The site on the bleomycin resistance protein (FCB group) posed a problem of mixed chemistry: aromatic and aliphatic side chains, exposed on strands and loops, lay beside charged and polar groups. A minibinder of 65 residues had to cover the former while leaving the latter hydrogen bonded or in water. All structures and effects on binding described here were computed, and none was measured.

Target sequence: MERAYPILRIDDYEEAKSYYIEFLGFKIDFEWRHAEDFPVYMGVSRGGLALHLSEHLGEPAGRPGAVQLQVENVLDIYEELKSKKSDMTEELIEQAWGSTELKLKDPFENQLTFTSSTPK

Starting binder sequence: MEKLTMTIDENEIMRIRDEDGEVVLEIPLYALSRFHKRLFLNDPEAVKSFMEAVRGRPVELTVEN

The first candidate, S33R/H36M, replaced binder Ser33, a loop residue that lay against target His56 and made a backbone hydrogen bond to it, and His36 of helix 1, which rested on target Pro39 and bonded to its backbone. This variant was predicted to be a far weaker binder than the starting design. No reliable pose emerged, so crowding by arginine and loss of the histidine's hydrogen bond remained only possible causes.

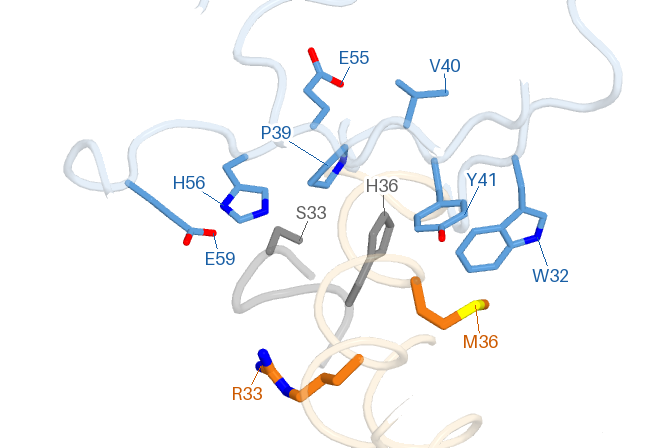
S33R/H36M laid onto the earlier pose near target Pro39 and His56, with old side chains gray, new ones orange and target residues blue. Dashes in these pictures mark polar contacts in a single prediction; the description keeps to bonds found in a majority of the models.

D43L/F50K replaced binder Asp43, in a loop grazing target His34, and Phe50 of helix 2, which packed against target Trp32 and Tyr41. With these replacements, the binder was predicted to hold the target far less firmly. The model again found no dependable pose; a charged lysine was plausibly a poor substitute for a ring among aromatics.

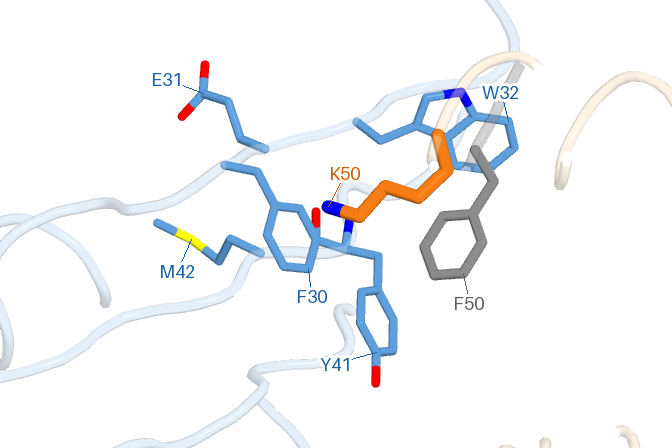
F50K laid onto the earlier pose near target Phe30, Trp32 and Tyr41.

A31Y/L32Y enlarged neighbouring binder loop residues that touched target Ile7 and Tyr41, respectively. The target was expected to find this candidate a much looser partner. Both tyrosines kept those contacts and binder Ile27 reached target Ile7, so the contacts did not explain the decline.

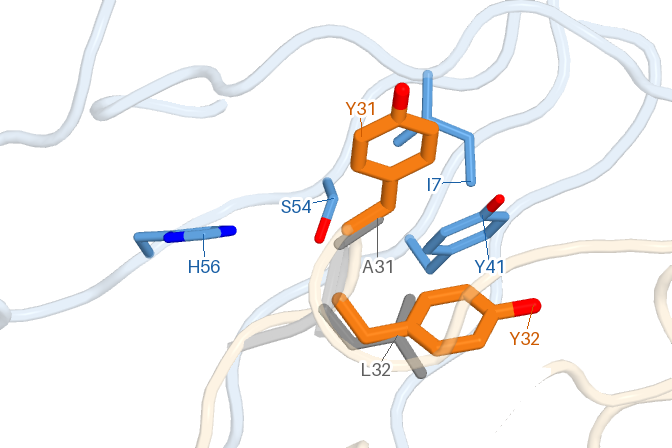
A31Y/L32Y near target Ile7, Tyr41 and Ser54.

R34P/F50H replaced binder Arg34 of helix 1, whose backbone bonded to target Glu59, and Phe50, beside target Trp32 and Tyr41. In the prediction, the pair strongly disfavored binding. Pro34, which has no amide hydrogen, lost the bond, and binder Ser33 lost its own to target His56. His50 touched target Phe30, Trp32 and Tyr41, but may have been too polar for them.

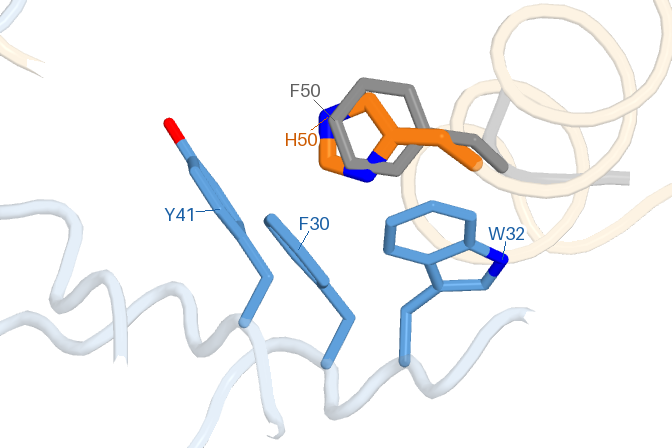
F50H among target Phe30, Trp32 and Tyr41.

R34Y/E64Q altered binder Arg34, against target Glu59, and Glu64, a strand residue without steady target contact. Its computed effect was to leave binding about as it was. Tyr34 retained the backbone bond and Gln64 stayed clear of the target, suggesting that the arginine's charge contributed little.

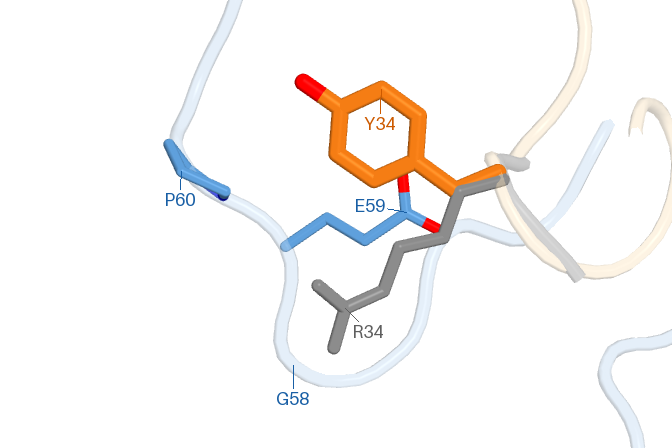
R34Y near target Glu59 and Pro60.

R34D/F35M replaced the same arginine and its neighbour Phe35, which lay on target Phe38 and Pro39. Engagement with the target was predicted to be enhanced, and this became the best design so far. Asp34 kept the backbone bond to target Glu59 despite their like charges. Met35 kept the phenylalanine's partners, and binder Leu39 gained target Phe38. A flexible side chain may have let helix 1 settle better, although neither replacement was tested alone.

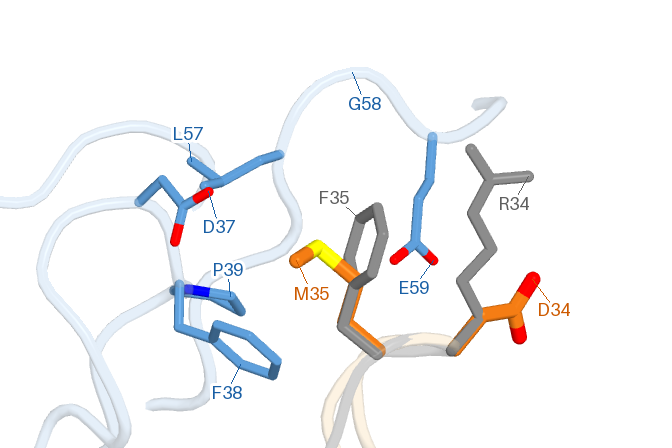
R34D/F35M near target Phe38, Pro39 and Glu59.

A31S/H36I replaced binder Ala31, on target Ile7, and His36, which now touched target Trp32 as well as bonding to the Pro39 backbone. The variant was predicted to bind much like the best design so far. Ser31 stayed on Ile7, and Ile36 stayed on Pro39 without the hydrogen bond. That bond was apparently dispensable, or offset by a new one from binder Ser33 to target Ser54.

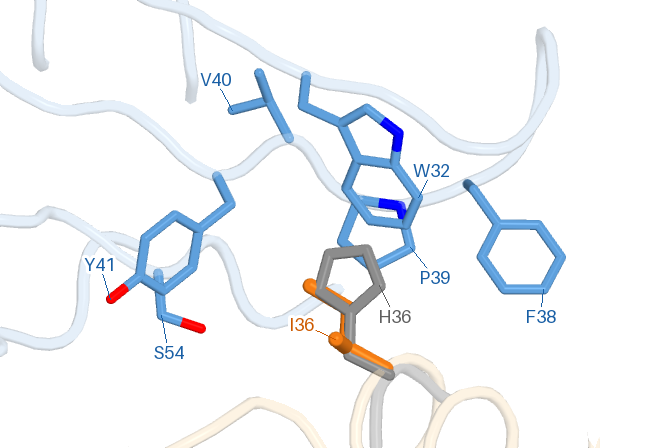
H36I near target Trp32, Pro39 and Tyr41.

D34Y/M35N replaced binder Asp34, bonded to target Glu59, and Met35, on target Phe38 and Pro39. The modelled binder held the target about as firmly. Tyr34 made no steady contact, whereas Asn35 kept both partners and bonded to the backbone of target Leu57. Gains may have balanced losses, and position 35 evidently could accept a polar residue.

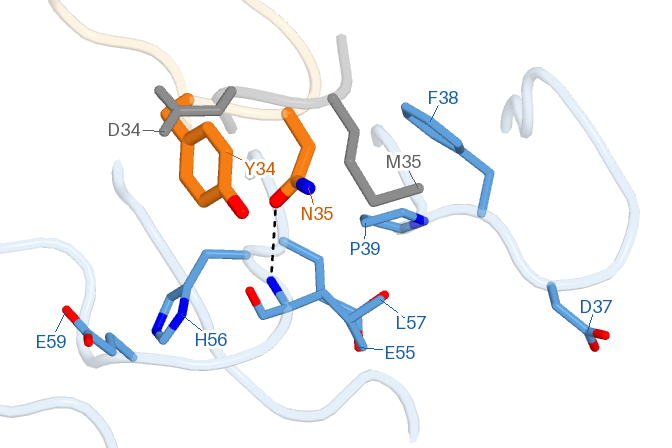
D34Y/M35N near target Phe38, Pro39, Leu57 and Glu59.

L32Y/M35Y placed tyrosines at binder Leu32, on target Tyr41, and Met35, on target Phe38 and Pro39. The target was predicted to find this a far looser partner. The rings added contacts with target Ile7 and Leu57, but binder Asp34 and His36 lost their hydrogen bonds to target Glu59 and Pro39. Both candidates carrying Tyr32 had fared poorly, suggesting too much bulk there.

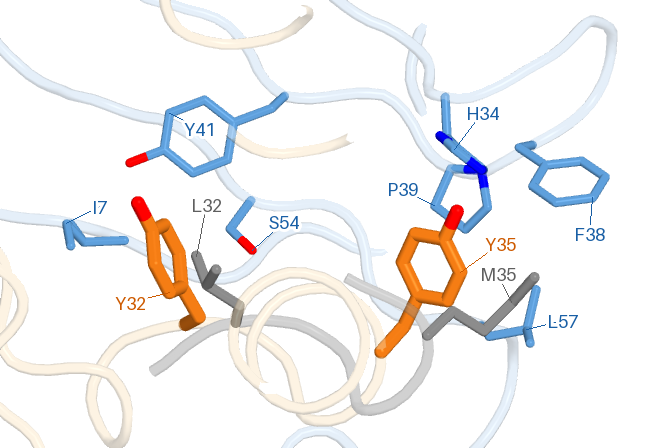
L32Y/M35Y near target Ile7, Phe38, Pro39 and Tyr41.

E22D/S49M shortened binder Glu22, a loop residue near the like charge of target Glu2, and replaced Ser49 of helix 2, hydrogen bonded to target Trp32. The computed influence on binding was roughly neutral. Asp22 had no steady contact and Met49 only brushed Trp32, so either both interactions were minor or their removal cancelled out.

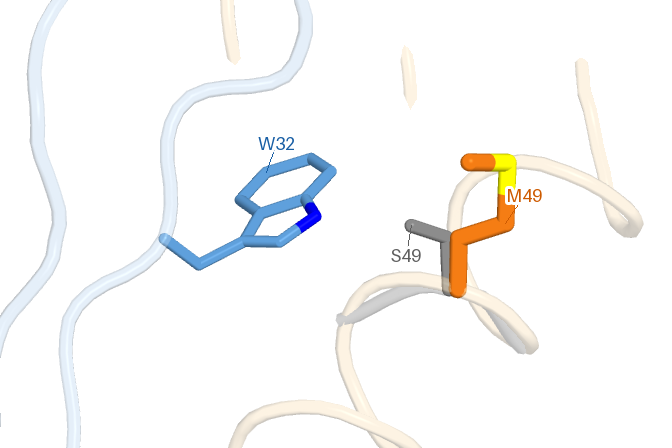
S49M beside target Trp32.

E22D/L32V combined the same shortening near target Glu2 with a smaller residue at binder Leu32, on target Tyr41. Its predicted effect was to strengthen binding, and both replacements were carried forward. Asp22 again stayed clear, while Val32 touched target Ile7, Tyr41 and Ser54, and binder Ser33 gained bonds to target Ser54 and Glu55. The compact valine probably seated the loop more closely, though a contribution from Asp22 could not be excluded.

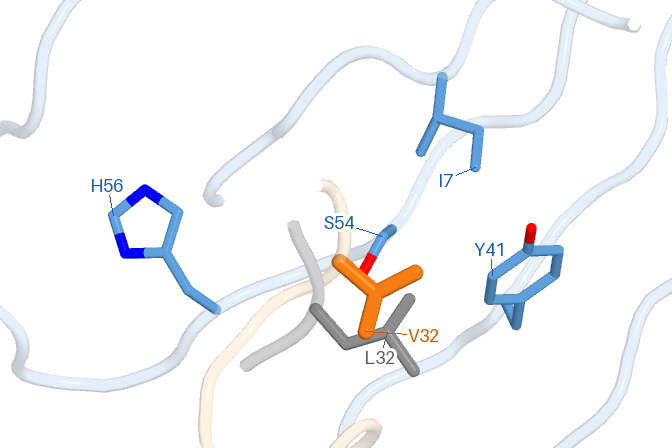
L32V near target Ile7, Tyr41 and Ser54.

Y30D/M35A replaced binder Tyr30, a loop residue with a backbone bond to target Arg9, and Met35, on target Phe38 and Pro39. Engagement was expected to be enhanced, and this became the best design so far. Both new residues kept those contacts, while binder Val23 and Ile27 gained target Glu2 and Ile7. Aspartate may have suited the positive Arg9, and a methyl group apparently sufficed at position 35.

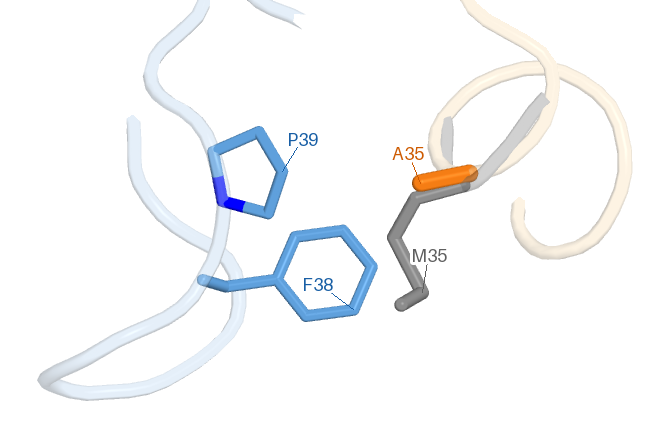
M35A beside target Phe38 and Pro39.

V24I/D30Y replaced binder Val24, a strand residue grazing target Arg3, and restored tyrosine at Asp30, bonded to target Arg9. This variant was a weaker predicted binder than the best design so far. Ile24 merely brushed target Met1, and Tyr30 lost the bond, making position 30 the likelier cause.

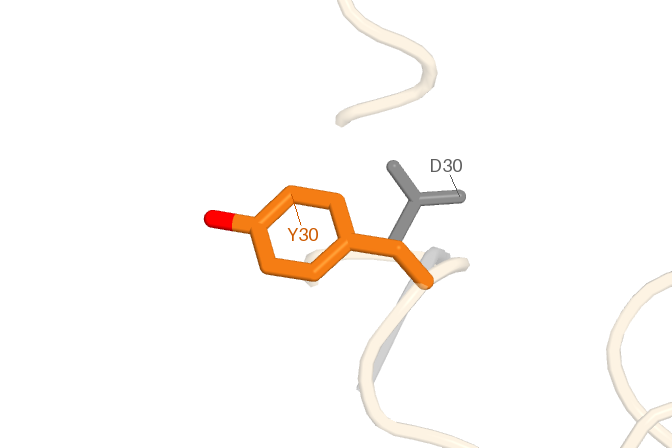
D30Y, with no target residue close enough to be drawn.

A35L/F50D replaced binder Ala35, on target Phe38 and Pro39, and Phe50, among target Phe30, Trp32 and Tyr41. The modelled binder held the target far less firmly. Leu35 kept its partners, but the pose shifted and Asp50 bonded to target Trp32 and His34, leaving Phe30 and Tyr41. The aromatic patch probably could not accommodate a carboxylate.

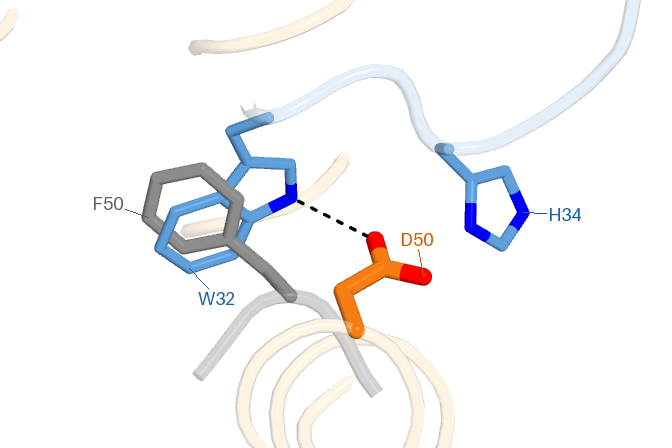
F50D near target Trp32 and His34, with the old binder laid onto the new pose.

D30Y/L39K replaced binder Asp30, bonded to target Arg9, and Leu39 of helix 1, against target Trp32, His34 and Phe38. The target was expected to find this a looser partner. Lys39 bonded to His34 but lost Trp32, and binder Ile27 left target Ile7. Tyr30 kept its backbone bond this time, so the shared loss of aspartate, rather than of that bond, may have linked the two D30Y results.

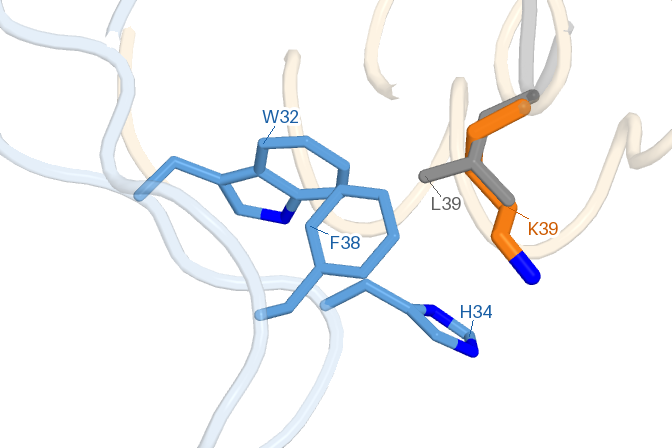
L39K near target Trp32, His34 and Phe38.

V23P/A53V replaced binder Val23, in a loop against target Glu2, and Ala53 of helix 2, on target Trp32. The predicted influence on binding was about neutral. Pro23 additionally reached target Met1, and Val53 reached target Phe30, suggesting that these positions had spare room but little to gain from filling it.

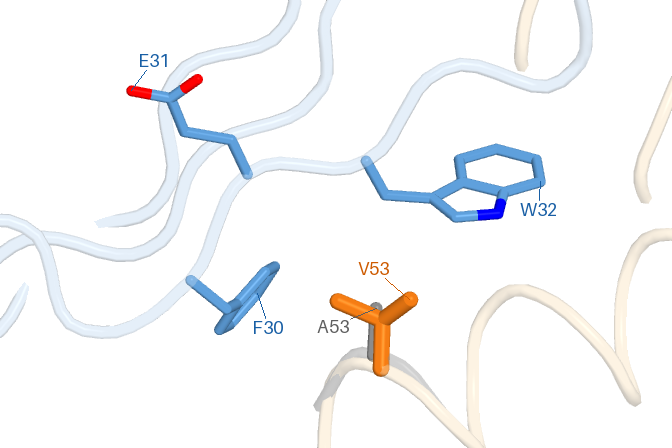
A53V near target Phe30 and Trp32.

D43L/S49V replaced binder Asp43, grazing target His34, and Ser49, bonded to target Trp32. Its computed effect was to weaken binding. Both new residues made only marginal contact, and binder Asp30 and Ser33 lost bonds to target Arg9, Ser54 and Glu55. Since Met49 had been tolerated, the cause may have been Leu43 or valine's poor fit in a helix, rather than the missing hydroxyl.

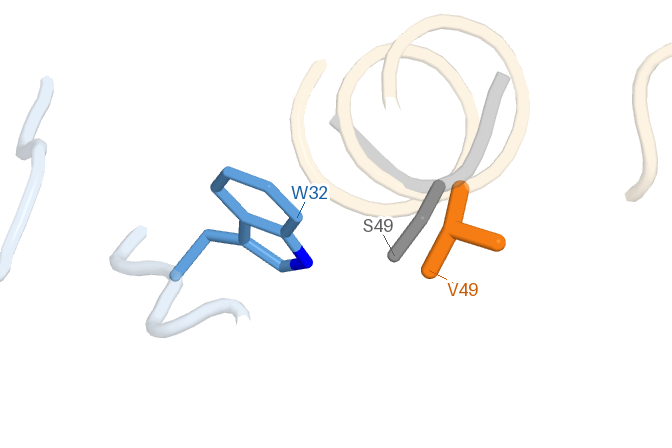
S49V beside target Trp32.

A31R/F50E introduced charges at binder Ala31, on target Ile7, and Phe50, among target Phe30, Trp32 and Tyr41. Engagement was predicted to be greatly impaired. Arg31 bonded to the Ile7 backbone, but Glu50 retained only Trp32, and binder Val23, Leu25 and Ile27 lost contacts near the target's N terminus. As with the other polar residues at position 50, lost nonpolar packing was a likely cause.

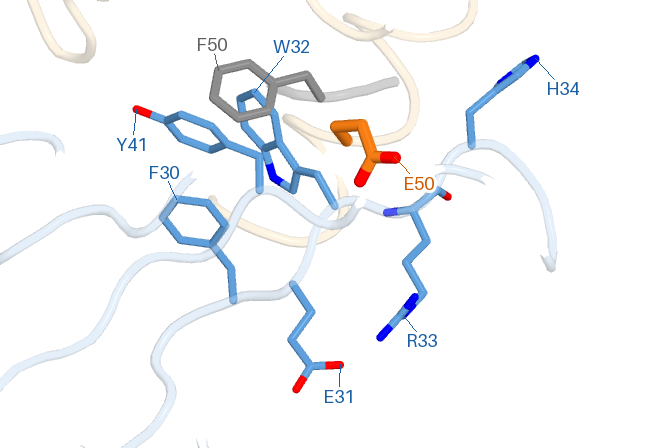
F50E near target Phe30, Trp32 and Tyr41.

V32A/S33N replaced binder Val32, packed on target Ile7 and Ser54, and Ser33, bonded to target Ser54 and Glu55. This variant was predicted to be a far weaker binder than the best design so far. Asn33 preserved the serine's contacts, whereas Ala32 kept only a backbone bond to target Arg9, suggesting that alanine underfilled the space.

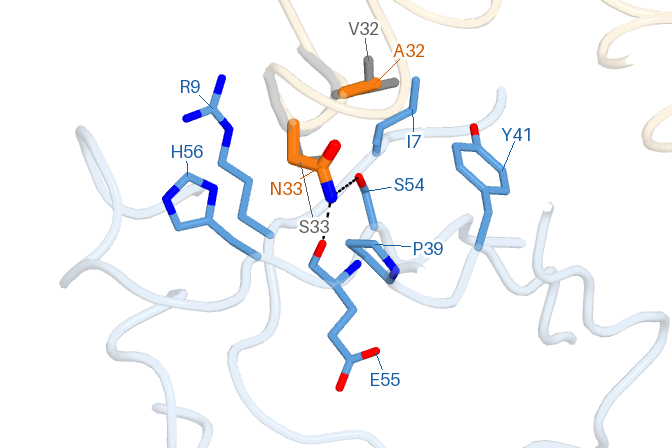
V32A/S33N near target Ile7, Arg9, Ser54 and Glu55.

The best design overall was the Y30D/M35A candidate. It carried E22D/Y30D/L32V/R34D/F35A relative to the starting design and was predicted to bind far better, with a confidently modelled interface.

Final binder sequence: MEKLTMTIDENEIMRIRDEDGDVVLEIPLDAVSDAHKRLFLNDPEAVKSFMEAVRGRPVELTVEN

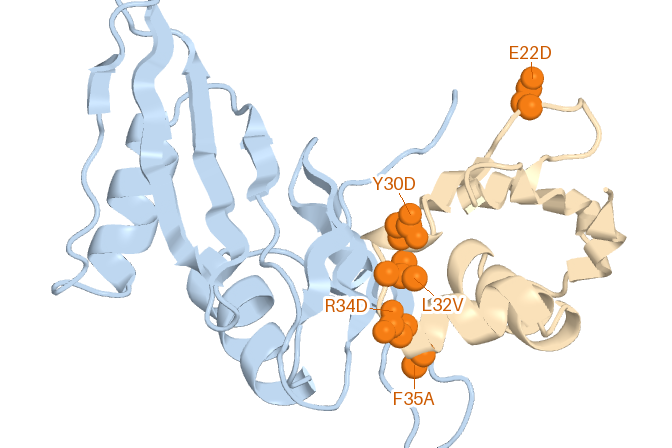
The final complex, with the target pale blue, the binder pale orange and side chains that differ from the start as orange spheres.

Although every candidate carried paired replacements, the predictions consistently favored nonpolar cover for the target's aromatic patch. Binder Phe50 lay against target Phe30, Trp32 and Tyr41, supported by binder Leu39, Phe40, Ala53 and Val54, and every candidate with a charged or polar residue at position 50 fared far worse. Binder position 32, near target Ile7 and Ser54, was best served by valine, with tyrosine apparently too large and alanine too small.

The predictions also favored aspartate over tyrosine at binder position 30, by target Arg9, and retention of Ser33, which bonded to target Ser54 and Glu55. Alanine sufficed at binder position 35 against target Phe38 and Pro39, and position 34 tolerated either charge. The features to avoid were charge against the aromatic patch and bulky residues at binder positions 31 to 33, where added contacts did not bring better predicted binding.